# Side-chain substitutions in a minibinder against endoribonuclease YbeY

The target is endoribonuclease YbeY from the Parcubacteria group, or possibly one domain of it. The binding site spans helices and neighbouring loops, where hydrophobic side chains lie among charged ones.

Target sequence: MIELEINNQTIFRVSTKKIISLLSLAQKQIKQKGQKNISLAFVSPIQIKKLNKIYRKKDEVTDVLSFEDDGASPELGEIIICVIRAQKQAREFKHSLEKEVLRLALHGYLHLSGYDHVKENEAVEMEALEEKLMHKFYAKN

Starting minibinder, 86 residues: MKLVKQATFPIPMEGKSNKEILKEMLKIAKKFVKEELGIDASDLESDSEEQLNAFEVTKGNTEYYVEITLNEEEGTIIVNIYEYEQ

Structure prediction before any mutation:
Amino acid sequence: MIELEINNQTIFRVSTKKIISLLSLAQKQIKQKGQKNISLAFVSPIQIKKLNKIYRKKDEVTDVLSFEDDGASPELGEIIICVIRAQKQAREFKHSLEKEVLRLALHGYLHLSGYDHVKENEAVEMEALEEKLMHKFYAKN
Amino acid sequence: MKLVKQATFPIPMEGKSNKEILKEMLKIAKKFVKEELGIDASDLESDSEEQLNAFEVTKGNTEYYVEITLNEEEGTIIVNIYEYEQ
């Protein structure tokens, strides 16, 4: 089961139910057991650049950052999304901002959930999994 | 990031939906960007589904972040233009 806390410092609005539904679909697909708590934050380019510099030593804007939680289960971690970069990417991919935000949330969740258990070349496998889940999610719509 | 331009503008709000107000905010900001930076941001159409009071523009190798803050009680907006540092 996915428990989601959203911290939104922007005017952007997205359905919490849609995010939980997508991440729950992903949790079933990767056979992740138990309850997982996730913090999701929507931030400005200024905010995410500062975080990227502090925690990744990269003084640049990025679309998403994820941070594993040090605590015991059920805390999985934090996903931080730059909505302006998501908008730019949505335009490039010719789909809605909502779809791109959902895609980035899924991407961050997968990073937090299963990457520690899979070998290199995971990027190709992860991209294929993301596309499958996004397609399945929107086919149910 | 460095704030390089800032201005306050009146915004007509009476009888307007939140979507109409956002559209007007973006229109005012794009005009300000054109006047101050010489960048024509009219091609940055927010597709009708976009709900952001901010956007990015580029001139040469310089990238800018434009952010709009609404003061409903005064009927004004503040447009901030930030320059990304190299």
């Amino acid at each position: 089961m996915i428990e989601l806390e959203i911290n939104n410092q922007t005017i952007f609005r997205v359905s919490t139910k849609k995010i939980i539904s997508l991440l729950s679909l992903a949790q079933k697909q990767i056979k992740q057991k138990g309850q997982k708590n996730i913090s999701l934050a929507f931030v400005s380019p200024i905010q995410i650049k500062k975080l990227n510099k502090i925690y990744r030593k990269k003084d640049e804007v990025t679309d998403v950052l994820s941070f594993e939680d040090d605590g015991a289960s059920p805390e999985l971690g934090e996903i931080i999304i730059c909505v302006i970069r998501a908008q730019k990417q949505a335009r490039e991919f010719k789909h809605s901002l909502e779809k791109e935000v959902l895609r980035l949330a899924l991407h961050g969740y997968l990073h937090l959930s299963g990457y520690d258990h899979v070998k290199e070349n995971e990027a190709v496998e992860m991209e294929a999994l993301e596309e499958k889940l996004m397609h399945k999610f929107y086919a149910k719509n | 990031m460095k704030l390089v331009k800032q201005a306050t503008f009146p915004i007509p709000m009476e009888g307007k939906s939140n979507k109409e107000i956002l559209k007007e905010m973006l229109k005012i900001a794009k005009k300000f960007v054109k006047e101050e930076l010489g960048i024509d941001a009219s091609d940055l159409e927010s597709d009708s589904e976009e709900q952001l009071n901010a956007f990015e523009v580029t001139k040469g190798n310089t990238e800018y972040y434009v952010e709009i803050t609404l003061n409903e009680e005064e009927g004004t907006i503040i447009v901030n233009i930030y320059e990304y540092e190299q």

On the target, one helical stretch presents Val83, Ile84, Arg85, Gln87, Lys88 and Arg91. Around it lie Pro45, Ile46, Lys49 and Leu97, also in helices, and the loop residues Ile11, Phe12 and Val61.

All structures and binding effects described here are predictions, not measurements. Each variant is made from and compared with the working design, meaning the best design up to that point.

## Glu50Asn

Predicted binding by the Glu50Asn variant resembles that of the starting design. Neither side chain makes a lasting contact with the target from this binder loop, which may be why removing the charge matters little here. The substitution is not kept.

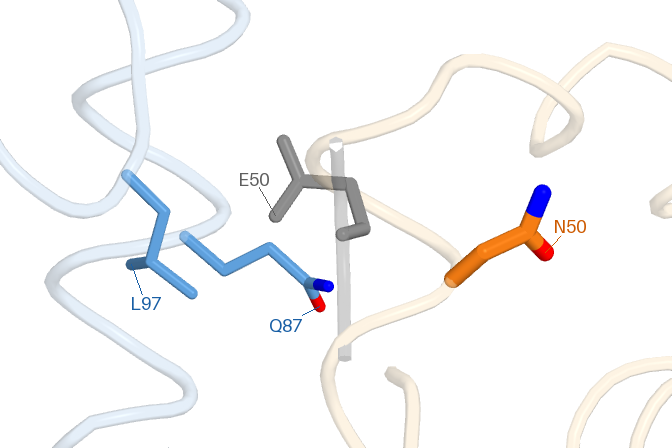
Glu50Asn near target Gln87 and Leu97, with the old side chain in gray, the new one in orange and target residues in blue. Only one of the repeated predictions is pictured each time, with dashes for its possible hydrogen bonds; the text goes by what most predictions agree on, which may be fewer bonds.

## Glu50Tyr/Glu56Gln

After Glu50Tyr/Glu56Gln, the binder is expected to hold the target more loosely than the working design does. Binder Glu56, on strand 2, rests against target Ile84 and forms a salt bridge with Arg85, which neutral glutamine cannot do. That is a plausible cost, but the variant cannot be placed reliably on the target, and the bulky tyrosine may also contribute.

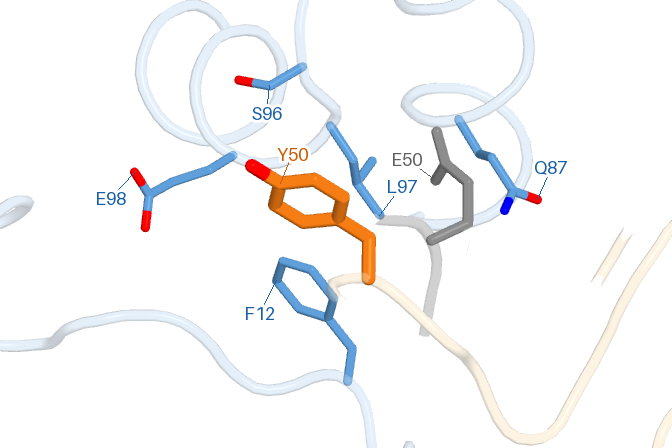
Glu50Tyr with target Phe12, Gln87, Ser96, Leu97 and Glu98.

## Glu56Asn/Glu63Asp

Judged against the working design, the Glu56Asn/Glu63Asp variant's modelled hold is looser. Binder Glu63, on strand 3, pairs with target Arg85 and Lys88, while Glu56 also engages Arg85. Asparagine removes one charge and aspartate shortens the reach of the other. Both could weaken the pairing, although the variant's position is too uncertain to show this.

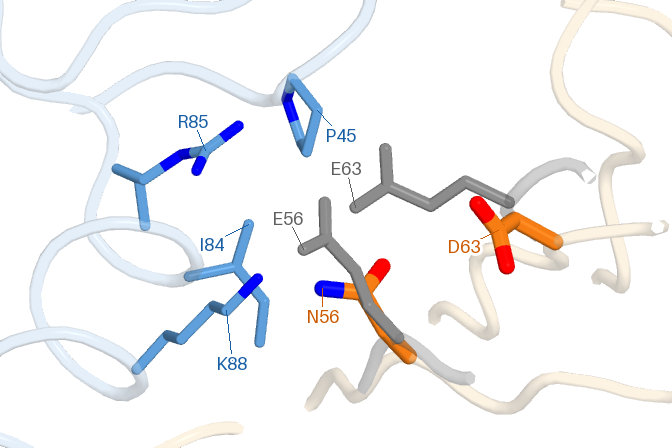
Glu56Asn/Glu63Asp with target Pro45, Ile84, Arg85 and Lys88.

## Ala54Gly

Modelling Ala54Gly suggests far better binding to the target. The alanine on binder strand 2 sits against target Ile84, whereas glycine only grazes Ile84 and Gln87. Elsewhere, binder Leu44 now meets target Arg91, and Glu56 gains packing against Arg85 and Lys88. Removing the methyl group probably lets the strand settle closer to the target helix. This variant becomes the working design.

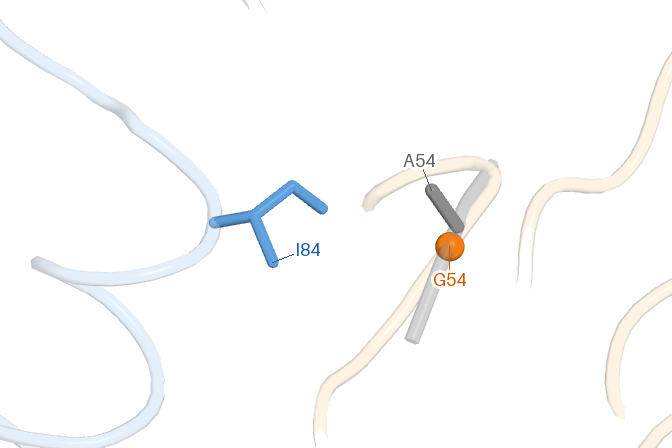
Ala54Gly beside target Ile84.

## Met13Ile/Thr58Asp

Predicted binding by the Met13Ile/Thr58Asp variant surpasses that of the working design. On binder strand 2, Thr58 hardly reaches target Lys88, but aspartate forms a salt bridge with it. Binder Glu56 also gains a backbone hydrogen bond to target Arg91. Loop position 13 has no persistent target contact before or after, so the new charge pair is the likelier explanation, though neither substitution is tested alone. Both are carried forward.

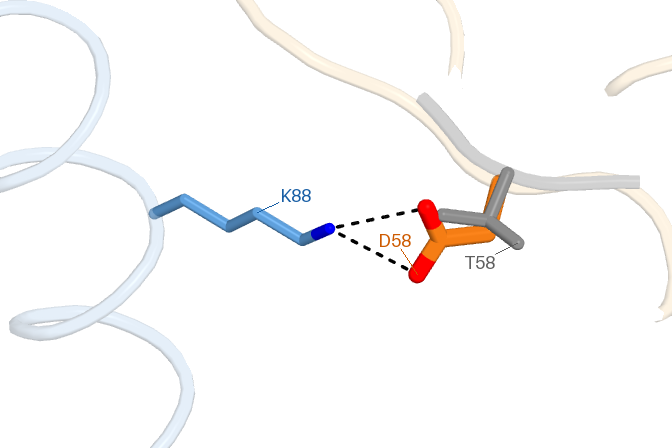
Thr58Asp beside target Lys88.

## Asn18Lys

After Asn18Lys, the binder is predicted to hold on about as tightly as the working design does. Neither residue engages the target from this position in binder helix 1, so the added charge apparently has little to act on. Asn18 stays.

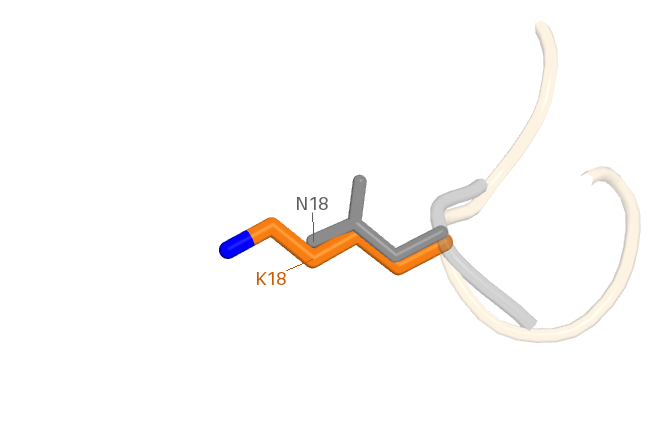
Asn18Lys, with no target residue near enough to be drawn.

## Glu56Met/Asp58Gln

Against the working design, the Glu56Met/Asp58Gln variant's computed hold is far looser. The substitutions neutralize the strand 2 acids that pair with target Arg85 and Lys88. No dependable bound arrangement emerges, so lost charge complementarity is an inference from the earlier contacts.

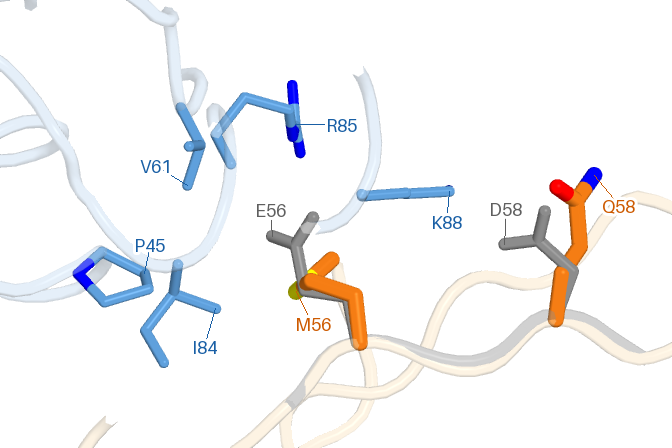
Glu56Met/Asp58Gln laid onto the earlier design's pose, with target Pro45, Val61, Ile84, Arg85 and Lys88.

## Phe55His

The prediction for Phe55His points to much poorer binding. Phe55, on binder strand 2, only brushes target Ile84 and Gln87. Histidine hydrogen-bonds to Gln87 and leans on Arg91, which also gains packing and a salt bridge from binder Asp43. However, Arg91 loses its contact with binder Leu44 and its backbone hydrogen bond with Glu56. The new polar contacts seem to displace a more favorable arrangement.

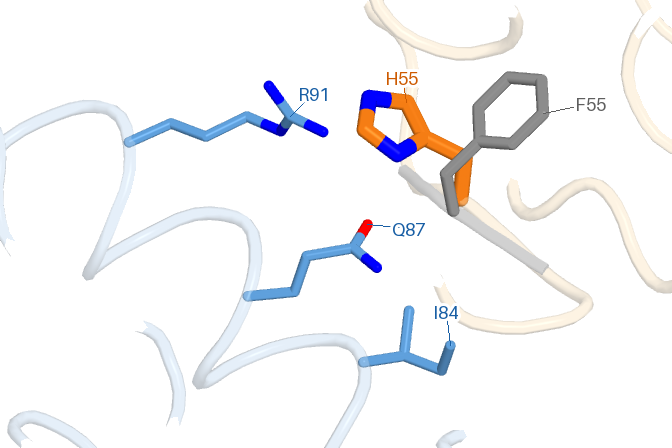
Phe55His with target Ile84, Gln87 and Arg91.

## Asn53Ser/Tyr65Gln

Computed binding by the Asn53Ser/Tyr65Gln variant falls far behind that of the working design. Binder loop residue Asn53 lies against target Ile11, and Tyr65 on strand 3 covers target Pro45, Ile46 and Ile84. Glutamine is probably a poor replacement for a ring on that hydrophobic patch. Still, the variant has no trustworthy placement, and the serine's share is unknown.

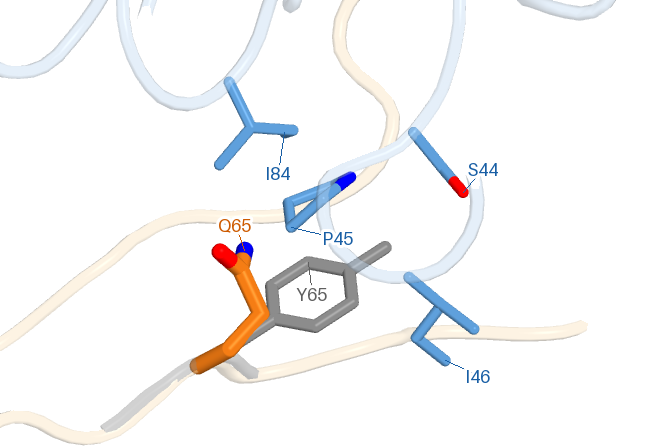
Tyr65Gln laid onto the earlier design's pose, with target Ser44, Pro45, Ile46 and Ile84.

## Leu22Trp/Asn53Gln

After Leu22Trp/Asn53Gln, the binder is modelled as holding on more loosely than the working design. Leu22 in binder helix 1 and Asn53 both pack against target Ile11. Glutamine preserves its contact, but tryptophan only skims Ile11 despite its size. The rigid ring may fit less well than leucine, though the substitutions are not separated.

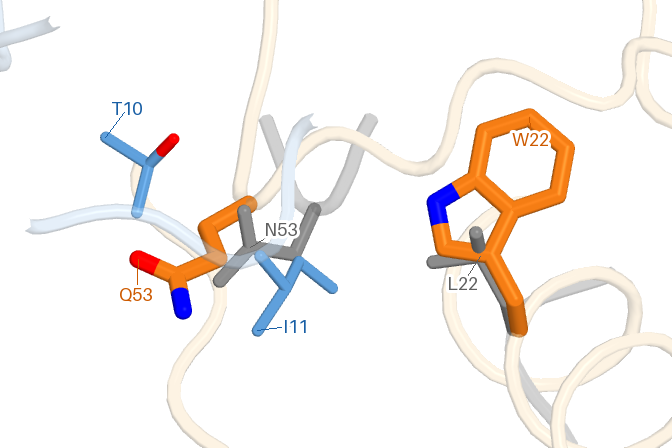
Leu22Trp/Asn53Gln with target Thr10 and Ile11.

## Gln51Phe/Leu52Pro

Judged against the working design, the Gln51Phe/Leu52Pro variant's predicted hold is much looser. Binder Leu52 reaches from its loop into a largely hydrophobic cluster of target Phe12, Val83, Ile84, Gln87 and Leu97. Proline no longer packs against Phe12 or Leu97, and it constrains the backbone. Phe51 adds only a glancing contact with Phe12 to the one Gln51 makes with Ile11. Poorer filling of the cluster is the likely cost, despite a new salt bridge between binder Asp43 and target Arg91.

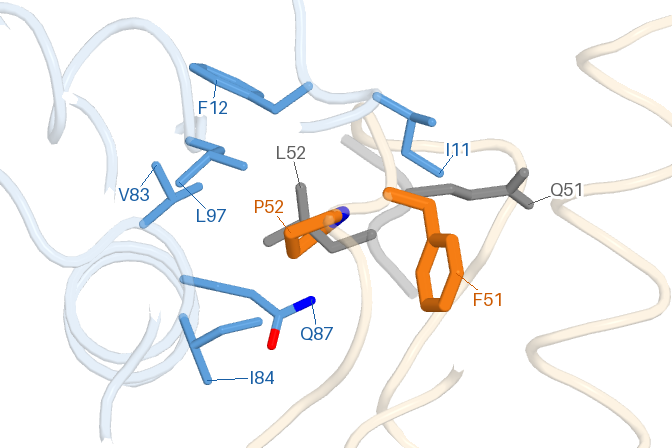
Gln51Phe/Leu52Pro with target Ile11, Phe12, Val83, Ile84, Gln87 and Leu97.

## Gln51Phe/Glu56Trp

Modelling Gln51Phe/Glu56Trp suggests far poorer binding. Phe51 now packs against target Ile11, while binder Asn53 loses that contact. Trp56 extends its packing to target Pro45 and Val61 and hydrogen-bonds to the Ile84 backbone. Binder Tyr84 also gains contacts with target Lys49, Glu60 and the Val61 backbone. Yet the salt bridge from position 56 to Arg85 is gone, and the broader contact apparently cannot offset the losses.

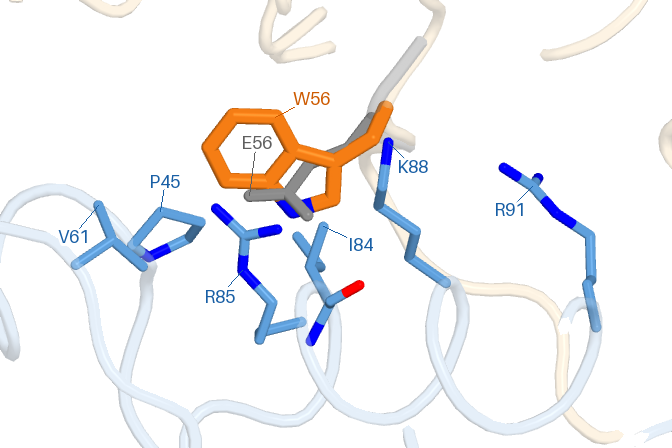
Glu56Trp with target Pro45, Val61, Ile84, Arg85, Lys88 and Arg91.

## Glu56Met

Predicted binding by the Glu56Met variant trails that of the working design. Methionine retains the packing against target Ile84, Arg85 and Lys88 and the backbone hydrogen bond to Arg91. Only the Arg85 salt bridge disappears, which argues that the charge itself matters. The drop is smaller than with Glu56Met/Asp58Gln, suggesting that binder Asp58 contributes too.

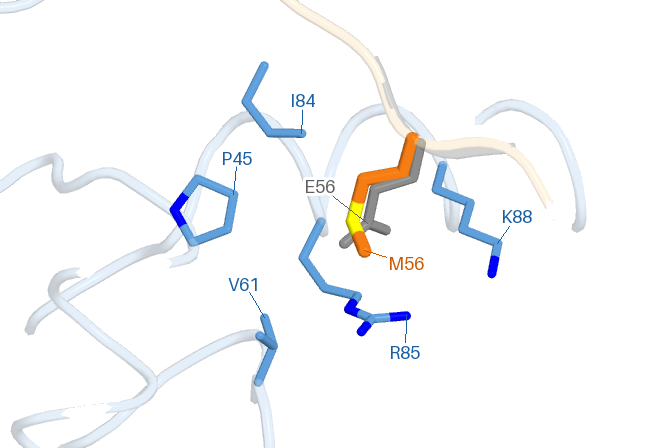
Glu56Met with target Pro45, Val61, Ile84, Arg85 and Lys88.

## Glu50Leu/Glu56Met

After Glu50Leu/Glu56Met, the binder is expected to hold on far more loosely than the working design does. In the working design, unlike the start, Glu50 lies against target Ser96 and Leu97 and hydrogen-bonds to the Leu97 backbone. Leucine keeps only the Leu97 packing, and Met56 again lacks the Arg85 salt bridge. The loss exceeds that from Glu56Met alone, so leucine appears to add its own cost.

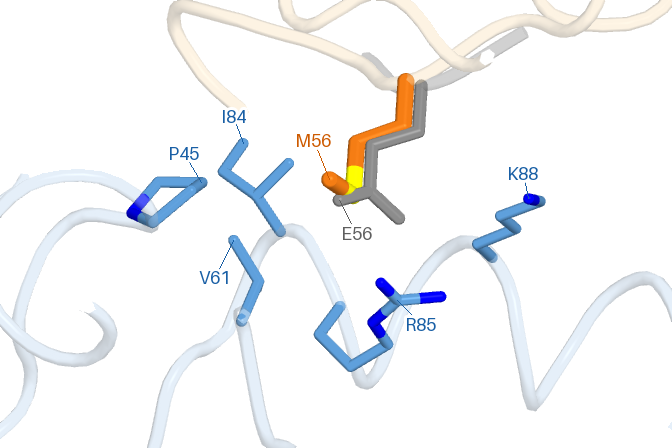
Glu56Met in the paired variant, with target Pro45, Val61, Ile84, Arg85 and Lys88.

## Asn53Gly/Tyr84Asp

Compared with the working design, the Asn53Gly/Tyr84Asp variant's modelled hold is far looser. Glycine removes the side chain that meets target Ile11 and may make the loop more flexible. Aspartate puts a charge where binder loop residue Tyr84 rests on hydrophobic target Val61. Either could hurt, and the predicted complex is too uncertain to tell which does.

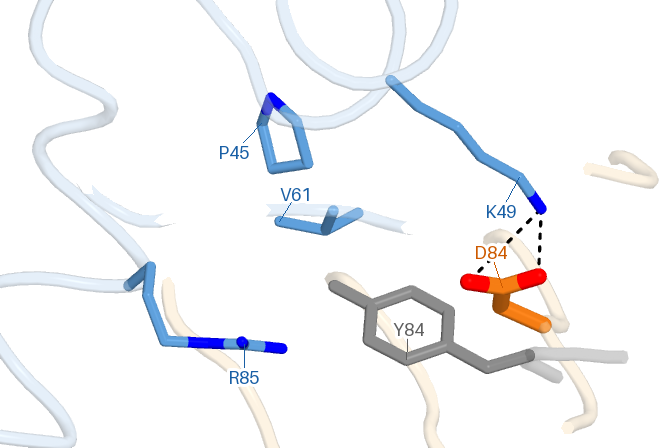
Tyr84Asp with target Pro45, Lys49, Val61 and Arg85.

## Glu63Leu/Tyr84Phe

The prediction for Glu63Leu/Tyr84Phe indicates much poorer binding. Leucine at binder position 63 touches target Lys88 but gives up the salt bridges to Arg85 and Lys88. Phe84 sits on target Val61 as tyrosine does. The contacts point toward the lost acid, although a role for the tyrosine hydroxyl is not excluded.

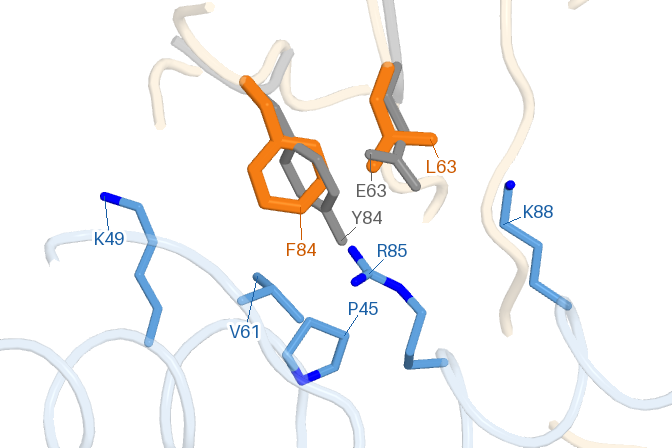
Glu63Leu/Tyr84Phe with target Pro45, Lys49, Val61, Arg85 and Lys88.

## Glu50Asn/Phe55Tyr

Computed binding by the Glu50Asn/Phe55Tyr variant exceeds that of the working design. Binder Asn50 stays against target Leu97 and picks up Phe12, giving up Ser96 and the hydrogen bond to the Leu97 backbone. Tyr55, like phenylalanine, only grazes target Ile84 and Gln87. These contacts do not clearly explain the gain. Glu50Asn alone is neutral in the starting design, but the position has no stable contacts there, so neither substitution can take the credit. Both enter the working design.

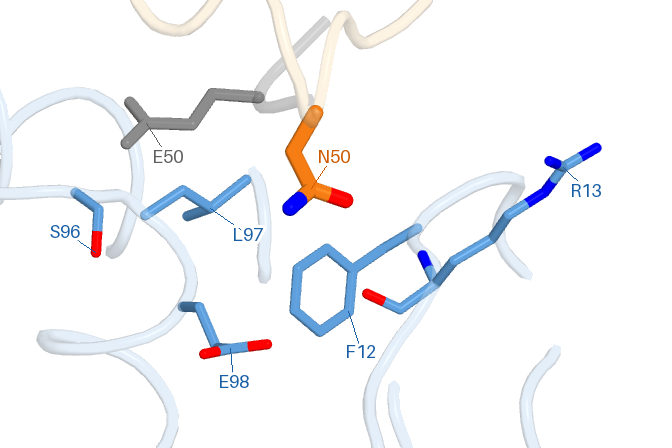
Glu50Asn with target Phe12, Arg13, Ser96, Leu97 and Glu98.

## Tyr65Phe

After Tyr65Phe, the binder is predicted to hold on more loosely than the working design does. Either ring on binder strand 3 covers target Pro45, Ile46 and Ile84, so the contacts leave the preference for the hydroxyl unexplained. Tyr65 stays.

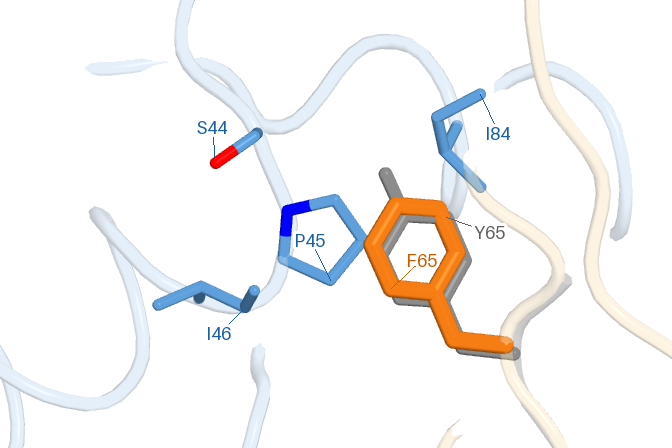
Tyr65Phe with target Ser44, Pro45, Ile46 and Ile84.

## Met13Ile/Glu50Asn/Ala54Gly/Phe55Tyr/Thr58Asp

The best design overall carries these five substitutions. It is predicted to bind far better than the starting design, and its interface is modelled with confidence.

Final sequence: MKLVKQATFPIPIEGKSNKEILKEMLKIAKKFVKEELGIDASDLESDSENQLNGYEVDKGNTEYYVEITLNEEEGTIIVNIYEYEQ

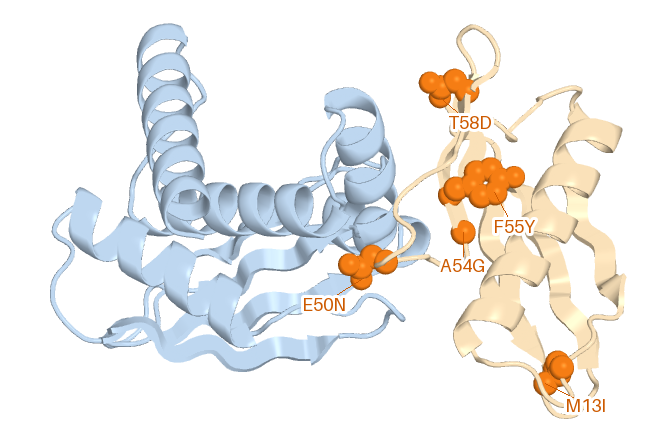
The whole final complex, with the target in pale blue, the binder in pale orange and side chains that differ from the start as orange spheres.

## What this target wants from a binder

The predictions favor acidic side chains facing target Arg85 and Lys88, supplied here by binder Glu56, Asp58 and Glu63. The evidence is most direct at position 56, where methionine preserves the packing yet weakens predicted binding. Nearby, glycine is strongly favored over alanine at binder position 54, probably because it leaves room for target Ile84.

Around these charges, the favored designs cover the target's hydrophobic surface. Binder Leu52 fills the cluster around target Phe12, Val83 and Leu97, and binder Tyr65 spans target Pro45, Ile46 and Ile84. Binder Leu22 and Asn53 meet target Ile11, Tyr84 meets Val61, and Leu44 lies against Arg91. Of these, only position 65 is tested alone, and it prefers tyrosine to phenylalanine. Binder Met1 and Tyr82 also contact target Ile46 but are never varied. Asn50 and Tyr55 are favored as a pair.

The predictions argue against neutralizing the interface acids or placing histidine at binder position 55. With less certainty, since the evidence comes from paired substitutions, they also disfavor leucine at 50, proline at 52, tryptophan at 22, and non-aromatic polar residues at 65 or 84. Extra contacts are not enough to improve predicted binding when they come at the expense of the Arg85 salt bridge or the arrangement around target Arg91.